# Exploring a minibinder for a Lichtheimia thaumatin-like protein

Our target is a thaumatin-like protein from Lichtheimia.

Target sequence: MFIKFAMVAYAATSFIINNRVVAAEKSVIVVNQCGHDLQVGYQTNGEPYGQVISVAQGDSTDLPIEDDWAGRVWARKSCDVHDCTLAGAENPASLAEFKMNGADDIDYYDVSFVDGYNLPMRIEPDEMSNDQPSDERHCQPTFCNQTPPCPDDLAFYHAETNDLAGCQSACSRYKEDAYCCTGKYNEPKKCTSNHFARVVKQACPDVYTYPFDDKISVFGCQAESYKVTFCP

Starting minibinder: KKLKLSDALKEEIKKEFEKYGGDFEEVFPGDDNIITEEQAEKILKFLSKRIKDGDARFLYKELHFHIYRQLKR

Co-folded model of the target and the binder:
């Protein structure tokens, strides 16, 4: 008799504890301004795969994320079920990266092409408090509105259509420590730009182009929601 | 030439140092939250060697954000 009542009490207690509604609620809103439907992926840091939702042409949707979410968002025009759950790299994807409610209750965000690119994208705060600092990295939009020209050796094509699908980073294409900033190149002074990073930085100066990009490409804000627009 | 960090950011850096056996007191010797540019560079170097760790990678970005705001405006 005691064991049955203990298990019921534990379940009820778990519901009360889990109903801790975080006061600093956060949203990520994905907006599809591409001329086609998107498979949108999002992945919490530390998880091996992402979740996938379909976002029809012209639609927007909220991602089901936690208020302290740290993760990444991407999209593809088409992919098989498994490939849709993988962020960039071998199959390149433009990444929106977030850390909500990070240090000093600042939300951190960036556009990253470190794992290649496939679509133009923009991140901007959507609902924020007044009295934000007005420097160029605080609560400002960050974007690459037009994908850069892709070097021929880095072009990635759809196998069936032979259409250009995206552009691999030099790291993803060649897997060398000097491009990936690993091994003996794992320090900012030892790992410099490359032909992919140079092309991207020239076109989109505020996005990450390799792990130790010379310019700071991270942005910060205190907002309730952030809009990730594909094809802005 | 000095960077002021919040308690929250200092604690995140400490956790990453402990995770990998780093000497946190070498880069944060005092009880205040003020570090030199040299100490900030040592922290960045420590984190840069661990960029495959998502926590370290994002902490690297967070520290750069604060350096940009406080030292390079």

Every structure here is predicted, and every verdict on binding is computed from those structures rather than measured.

## Ser6→Arg + Tyr68→Trp

We begin with the binder's Ser6, which hydrogen-bonds to the target's Asp104, and its Tyr68, which rests against the target's Arg137. With arginine and tryptophan in their places, the modelled interface deteriorates. Yet Arg6 forms a salt bridge to Asp104, and Trp68 spreads over the target's Asp135, Glu136, Arg137 and Ile216. These contacts don't explain the decline, and we keep the starting design.

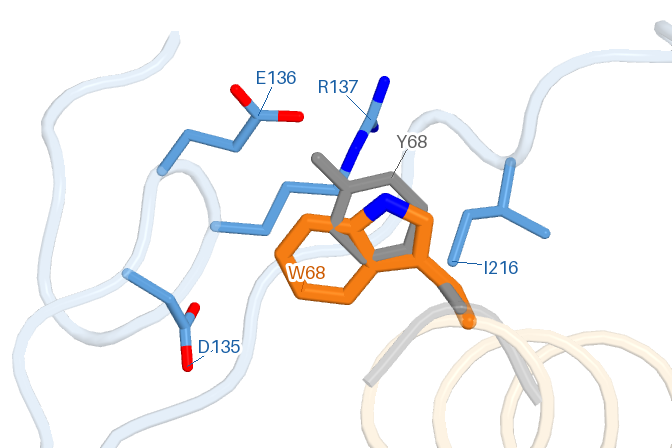
Tyr68→Trp near the target's Asp135, Glu136, Arg137 and Ile216, with the old side chain gray, the new one orange and target residues blue. Each close-up shows one of several predicted models, with close polar atoms joined by dashes; the text follows the consensus of the predictions, so the two can differ.

## Phe65→Arg + Tyr68→Phe

The binder's Phe65 sits among the target's Tyr108, Arg137, Val218, Phe219 and Gly220, with Tyr68 also at Arg137. This variant is disfavored by the calculation. Arg65 hydrogen-bonds to the backbone of Arg137 and Val218, while Phe68 shifts to the target's Lys215. A charge may be a poor trade for a ring in this largely nonpolar patch.

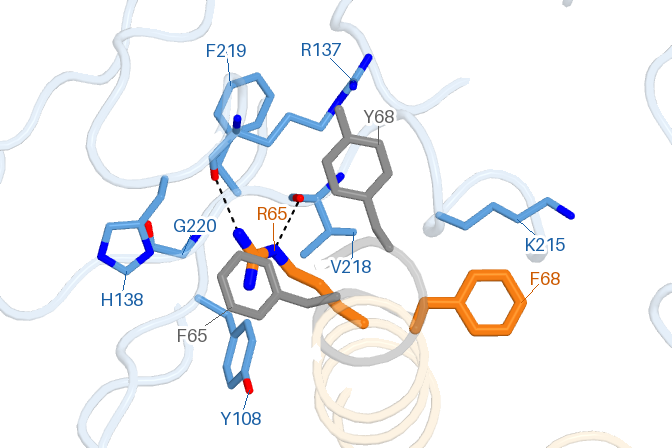
Phe65→Arg + Tyr68→Phe, with the target's Tyr108, Arg137, Lys215, Val218 and Phe219.

## Tyr60→Asp + Phe65→Lys

Here we change Phe65 along with the binder's Tyr60, which leans on the target's Phe212. The modelled interface deteriorates sharply. The binder can no longer be placed reliably, so we have no new contacts to read. Swapping both rings for charges plausibly removes too much hydrophobic surface.

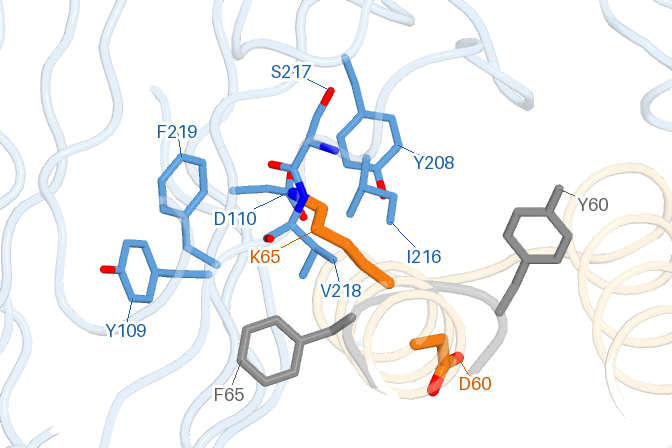
Tyr60→Asp + Phe65→Lys, superimposed on the earlier design's pose, near the target's Asp110, Tyr208, Val218 and Phe219.

## Lys49→Phe + Ile51→Val

The binder's Lys49, on helix 2, touches the target's Asn186, and Ile51, in the following loop, meets the target's Pro211 and Phe212. The calculation disfavors the pair. Phe49 lies along the target's Asn186 and Glu187, polar company for a ring, and the shorter Val51 only grazes the surface. The binder's Glu12 also loses a salt bridge and its Ser48 a hydrogen bond, so the cost may be spread around.

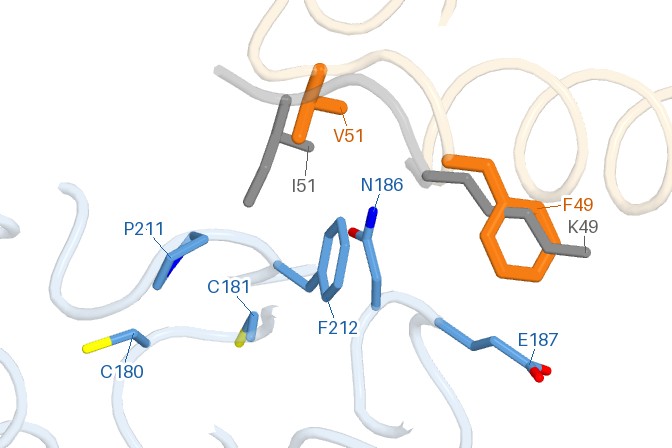
Lys49→Phe + Ile51→Val beside the target's Asn186, Glu187, Pro211 and Phe212.

## Lys45→Glu + His64→Ala

The binder's Lys45 makes a salt bridge with the target's Glu187, while its His64 has no lasting partner. The modelled interface improves, and this becomes the best design so far.

That may surprise you, because Glu45 now sits near a like charge. But Ala64 nestles against the target's Asp214, the binder's Tyr60 hydrogen-bonds to that same aspartate, and its Glu41 pairs with the target's Lys189. Perhaps the small alanine lets helix 3 settle closer, though we can't separate the substitutions.

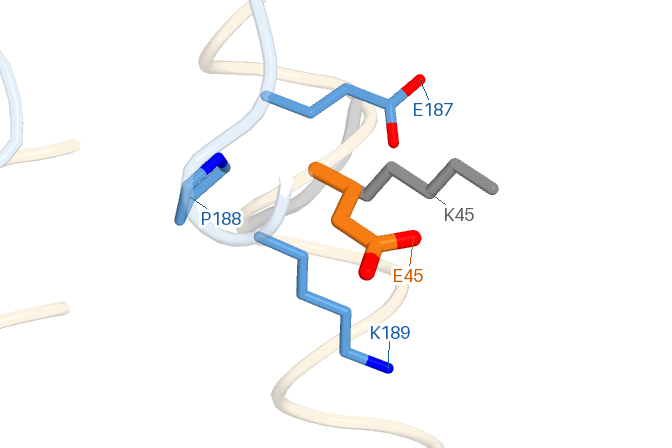
Lys45→Glu beside the target's Glu187, Pro188 and Lys189.

## Leu3→Tyr + His66→Glu

The binder's Leu3 makes no persistent target contact, and its His66 hydrogen-bonds to the target's Tyr108. Against the best design so far, the modelled interface is essentially unchanged. Neither new side chain engages the target, while the binder's Ala8 and Glu12 pick up the target's Ala103. The histidine's bond looks dispensable or replaceable, but we don't adopt the variant.

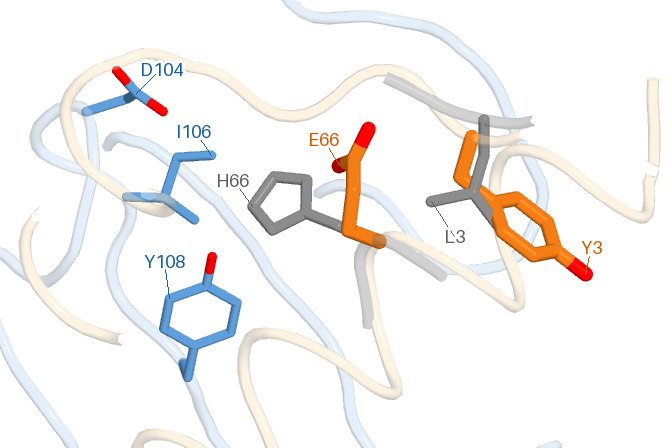
Leu3→Tyr + His66→Glu, with the target's Asp104, Ile106 and Tyr108.

## Tyr60→His + Glu62→Leu

The binder's Tyr60 now touches the target's Phe212 and Asp214. Its Glu62 lies against the target's Tyr108 and hydrogen-bonds to the backbone of Ala103. This variant is strongly disfavored by the calculation. No dependable binding arrangement emerges, so any cause is a guess, although leucine cannot supply glutamate's hydrogen bond.

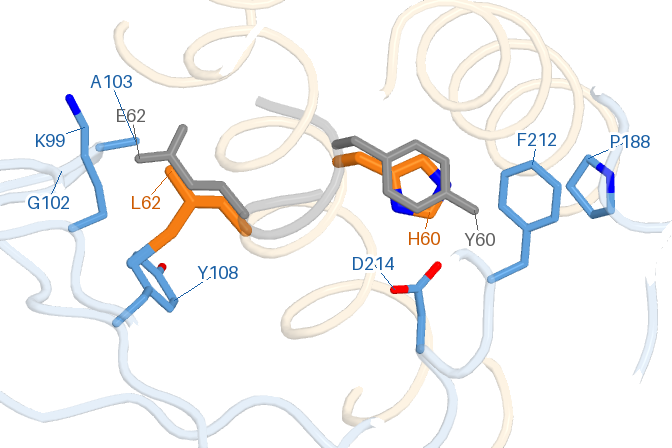
Tyr60→His + Glu62→Leu, with the target's Ala103, Tyr108, Phe212 and Asp214.

## Ser48→Ala + Phe58→Trp

The binder's Ser48 touches the target's Pro188 and Phe212 and bonds to the backbone of Asn186. Its Phe58 meets the target's Asn45, Ala70 and Lys99. The calculation favors this variant, and we carry both substitutions forward.

Ala48 keeps the same neighbors, bonding to Asn186 through its own backbone. Trp58 lies across the target's Glu97, Phe98, Lys99 and Tyr108 and hydrogen-bonds to the backbone of Phe98. An indole offers a broad face and an NH donor, which seems to suit these strands.

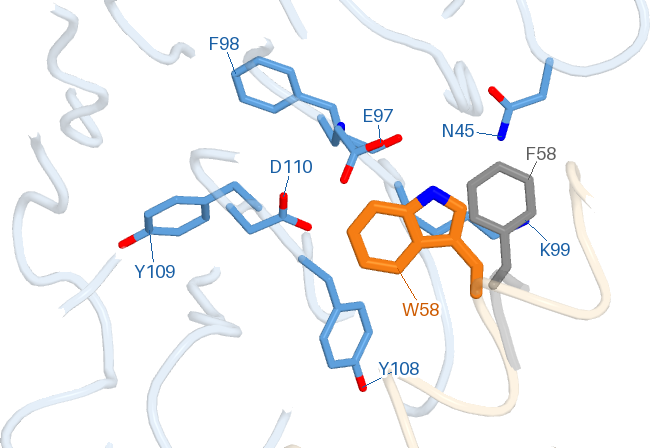
Phe58→Trp with the target's Asn45, Glu97, Phe98, Lys99 and Tyr108.

## Ile51→Met + Gly54→Asp

By now the binder's Ile51 has no stable target contact, and its Gly54, in helix 3, just brushes the target's Asn45. The modelled interface improves, giving us a new best design so far. Met51 reaches the target's Phe212, while Asp54 sits against Asn45 and hydrogen-bonds to the backbone of the target's Gly46. The binder's Arg57 also regains a salt bridge to the target's Glu97. Engaging nearly idle positions is a plausible source of the gain.

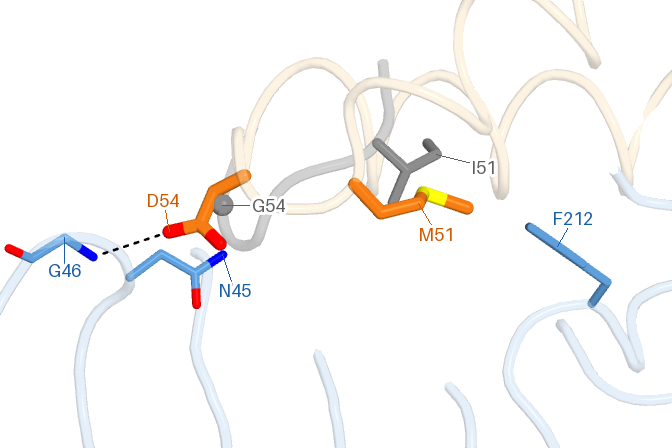
Ile51→Met + Gly54→Asp with the target's Asn45, Gly46 and Phe212.

## Ser6→Met + Ala8→Leu

Back at the target's Asp104, the binder's Ser6 provides a hydrogen bond and its Ala8 only a glancing contact. The variant is disfavored. Met6 touches the aspartate without that bond, and Leu8 finds no partner. A small hydroxyl may suit this carboxylate better than nonpolar bulk does.

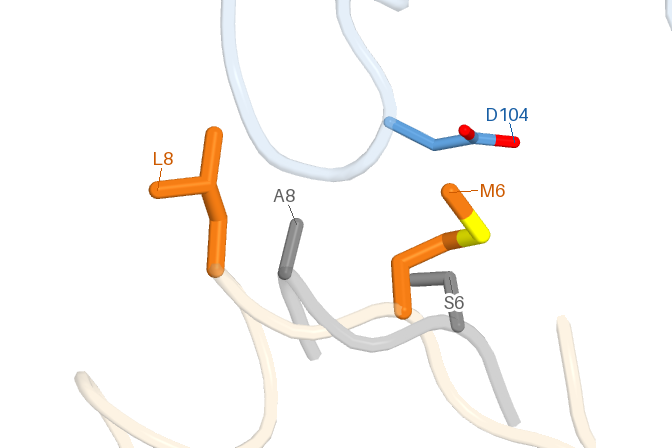
Ser6→Met + Ala8→Leu near the target's Asp104.

## Met51→Val + Glu62→Met

The binder's Met51 rests on the target's Phe212, and its Glu62 meets the target's Tyr108 and the backbone of Ala103. The calculation has no real preference here, so both residues stay. Val51 loses touch, while Met62 stretches along the target's Lys99, Gly102, Ala103 and Tyr108. Gains and losses may cancel, but Glu62's hydrogen bond does not appear essential.

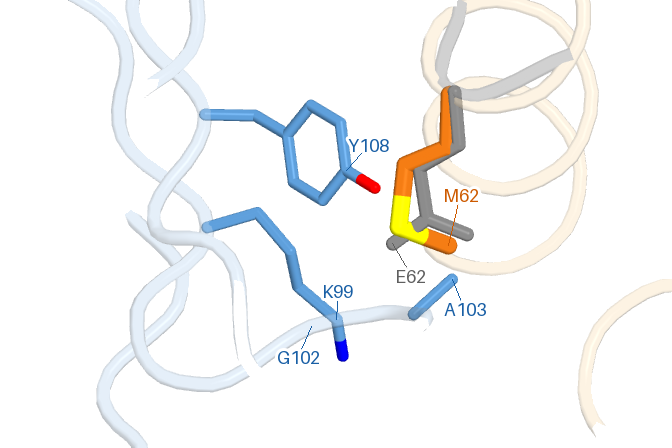
Glu62→Met with the target's Lys99, Gly102, Ala103 and Tyr108.

## Ser6→Ala + Glu45→Met

We return to the binder's Ser6, bonded to the target's Asp104, and pair it with Glu45, which skims the target's Pro188 and Lys189. The modelled interface deteriorates. Ala6 still touches Asp104 but has no hydroxyl to offer, and Met45 settles against the target's Glu187. Every Ser6 replacement we have seen fares worse, which hints at a role for serine, though each came with another substitution.

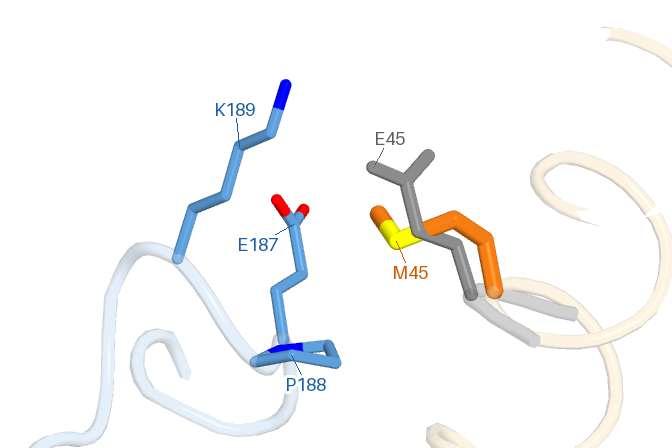
Glu45→Met beside the target's Glu187, Pro188 and Lys189.

## Trp58→Met + His66→Phe

The binder's Trp58 covers the target's Glu97, Phe98, Lys99 and Tyr108, and its His66 bonds to that tyrosine. This time the calculation heavily disfavors the variant. Met58 retains only Lys99, and Phe66 turns to the target's Asp104. Since an earlier variant tolerated losing His66, the missing indole is the likelier cause.

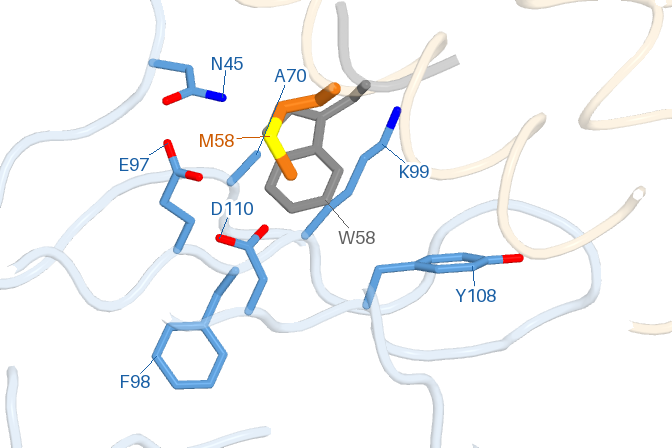
Trp58→Met with the target's Glu97, Phe98, Lys99 and Tyr108.

## Ala48→Gln + Trp58→Tyr

Now we exchange Trp58, on those same target strands, for another aromatic, and also change the binder's Ala48, which sits against the target's Pro188 and Phe212. We see a large deterioration in the modelled interface. Gln48 keeps those neighbors, but nearby salt bridges to the target's Glu187 and Lys189 disappear. Tyr58 reaches only the target's Asn45 and Lys99, much as phenylalanine did. A smaller ring seems unable to match tryptophan, though glutamine's bulk may contribute.

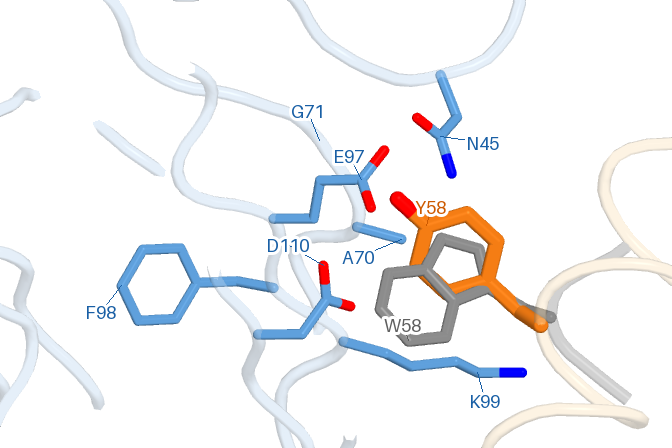
Trp58→Tyr with the target's Asn45, Glu97, Phe98 and Lys99.

## Tyr68→Met + Arg69→Glu

Late in helix 3, the binder's Tyr68 now lies on the target's Asp214 and Lys215, and its Arg69 pairs with the target's Asp135. The modelled interface holds about level. Met68 keeps tyrosine's partners and adds the target's Arg137, while Glu69 hydrogen-bonds to the target's His138. This edge apparently offers alternative contacts, and the best design so far stands.

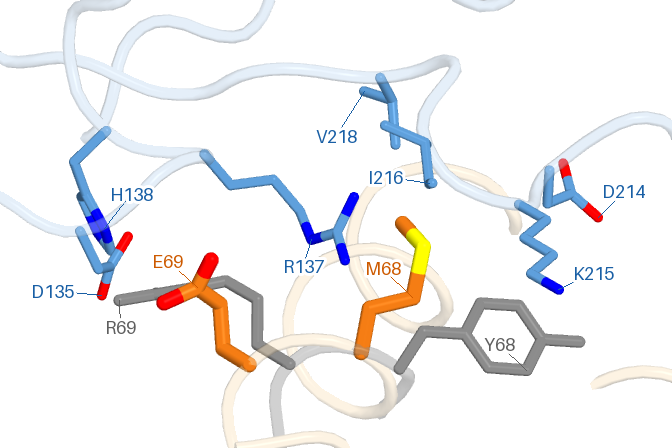
Tyr68→Met + Arg69→Glu with the target's Asp135, Arg137, His138, Asp214 and Lys215.

## Phe65→Pro + Lys72→Asn

The binder's Phe65 still occupies the patch around the target's Tyr108, Val218 and Phe219, while its Lys72 has no regular partner. The calculation disfavors this variant. Neither new residue holds a target contact, and the binder's Glu62 and His66 lose their hydrogen bonds. Proline probably costs us twice, by vacating the patch and by distorting helix 3.

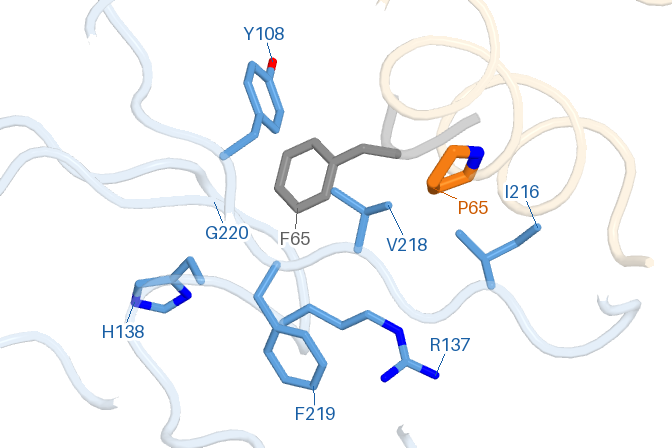
Phe65→Pro with the target's Tyr108, Arg137, Val218, Phe219 and Gly220.

## Leu9→Phe + Tyr60→Thr

The binder's Leu9 touches the target's Ala103. Its Tyr60 spans the target's Pro188, Phe212 and Asp214, hydrogen-bonding to the last. The modelled interface changes little, so we keep neither substitution. Phe9 stays on Ala103 and Thr60 hardly reaches Asp214, while the binder's Met51 finds the target's Cys181. The ring at 60 therefore seems replaceable here, and its loss alone may not explain the earlier sharp declines.

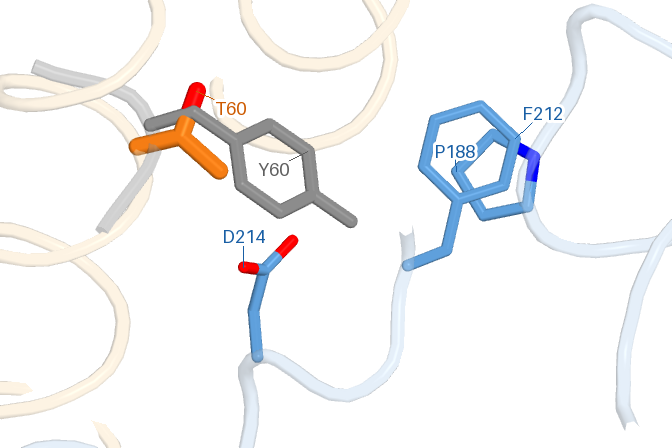
Tyr60→Thr with the target's Pro188, Phe212 and Asp214.

## What this target wants

The best design overall carries Lys45→Glu + Ser48→Ala + Ile51→Met + Gly54→Asp + Phe58→Trp + His64→Ala. The calculation favors it strongly over the start and models its interface with confidence.

Final sequence: KKLKLSDALKEEIKKEFEKYGGDFEEVFPGDDNIITEEQAEKILEFLAKRMKDDDARWLYKELAFHIYRQLKR

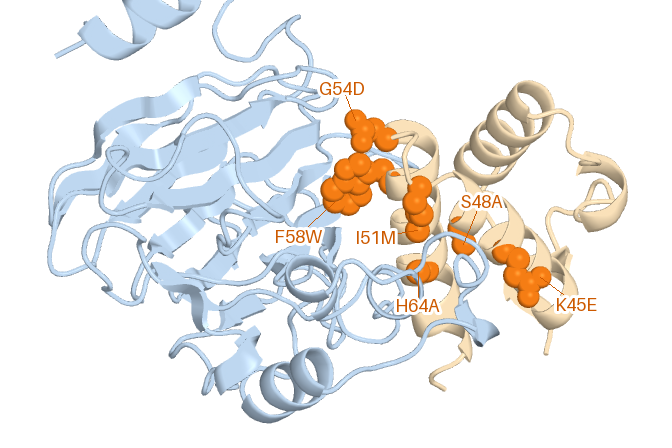
The whole final complex, with the target pale blue, the binder pale orange and side chains that differ from the start as orange spheres.

Remember that substitutions always came in pairs, so individual credit is inferred. The predictions favor an interface carried by binder helix 3, with tryptophan at 58 across the target's Glu97, Phe98, Lys99 and Tyr108, and phenylalanine at 65 against Tyr108, Val218 and Phe219. Between them, the binder's Lys61 pairs with the target's Glu97 and Asp110, helped at Glu97 by Arg57, although neither binder residue was varied.

Around that core, the favored design has small side chains at 48 and 64, a hydrogen-bond acceptor at 54 for the target's Gly46 backbone, and serine at 6 for its Asp104. Methionine at 51 reaches the target's Phe212, and glutamate at 45 is accepted despite the nearby Glu187. Binder positions 60, 62, 66, 68 and 69 each tolerate some change, depending on the replacement and its companion.

The predictions argue against shrinking Trp58, putting a positive charge or proline at 65, and giving up Ser6. They also caution against adding bulk simply to touch more of the target, since extra contact does not reliably improve the modelled interface.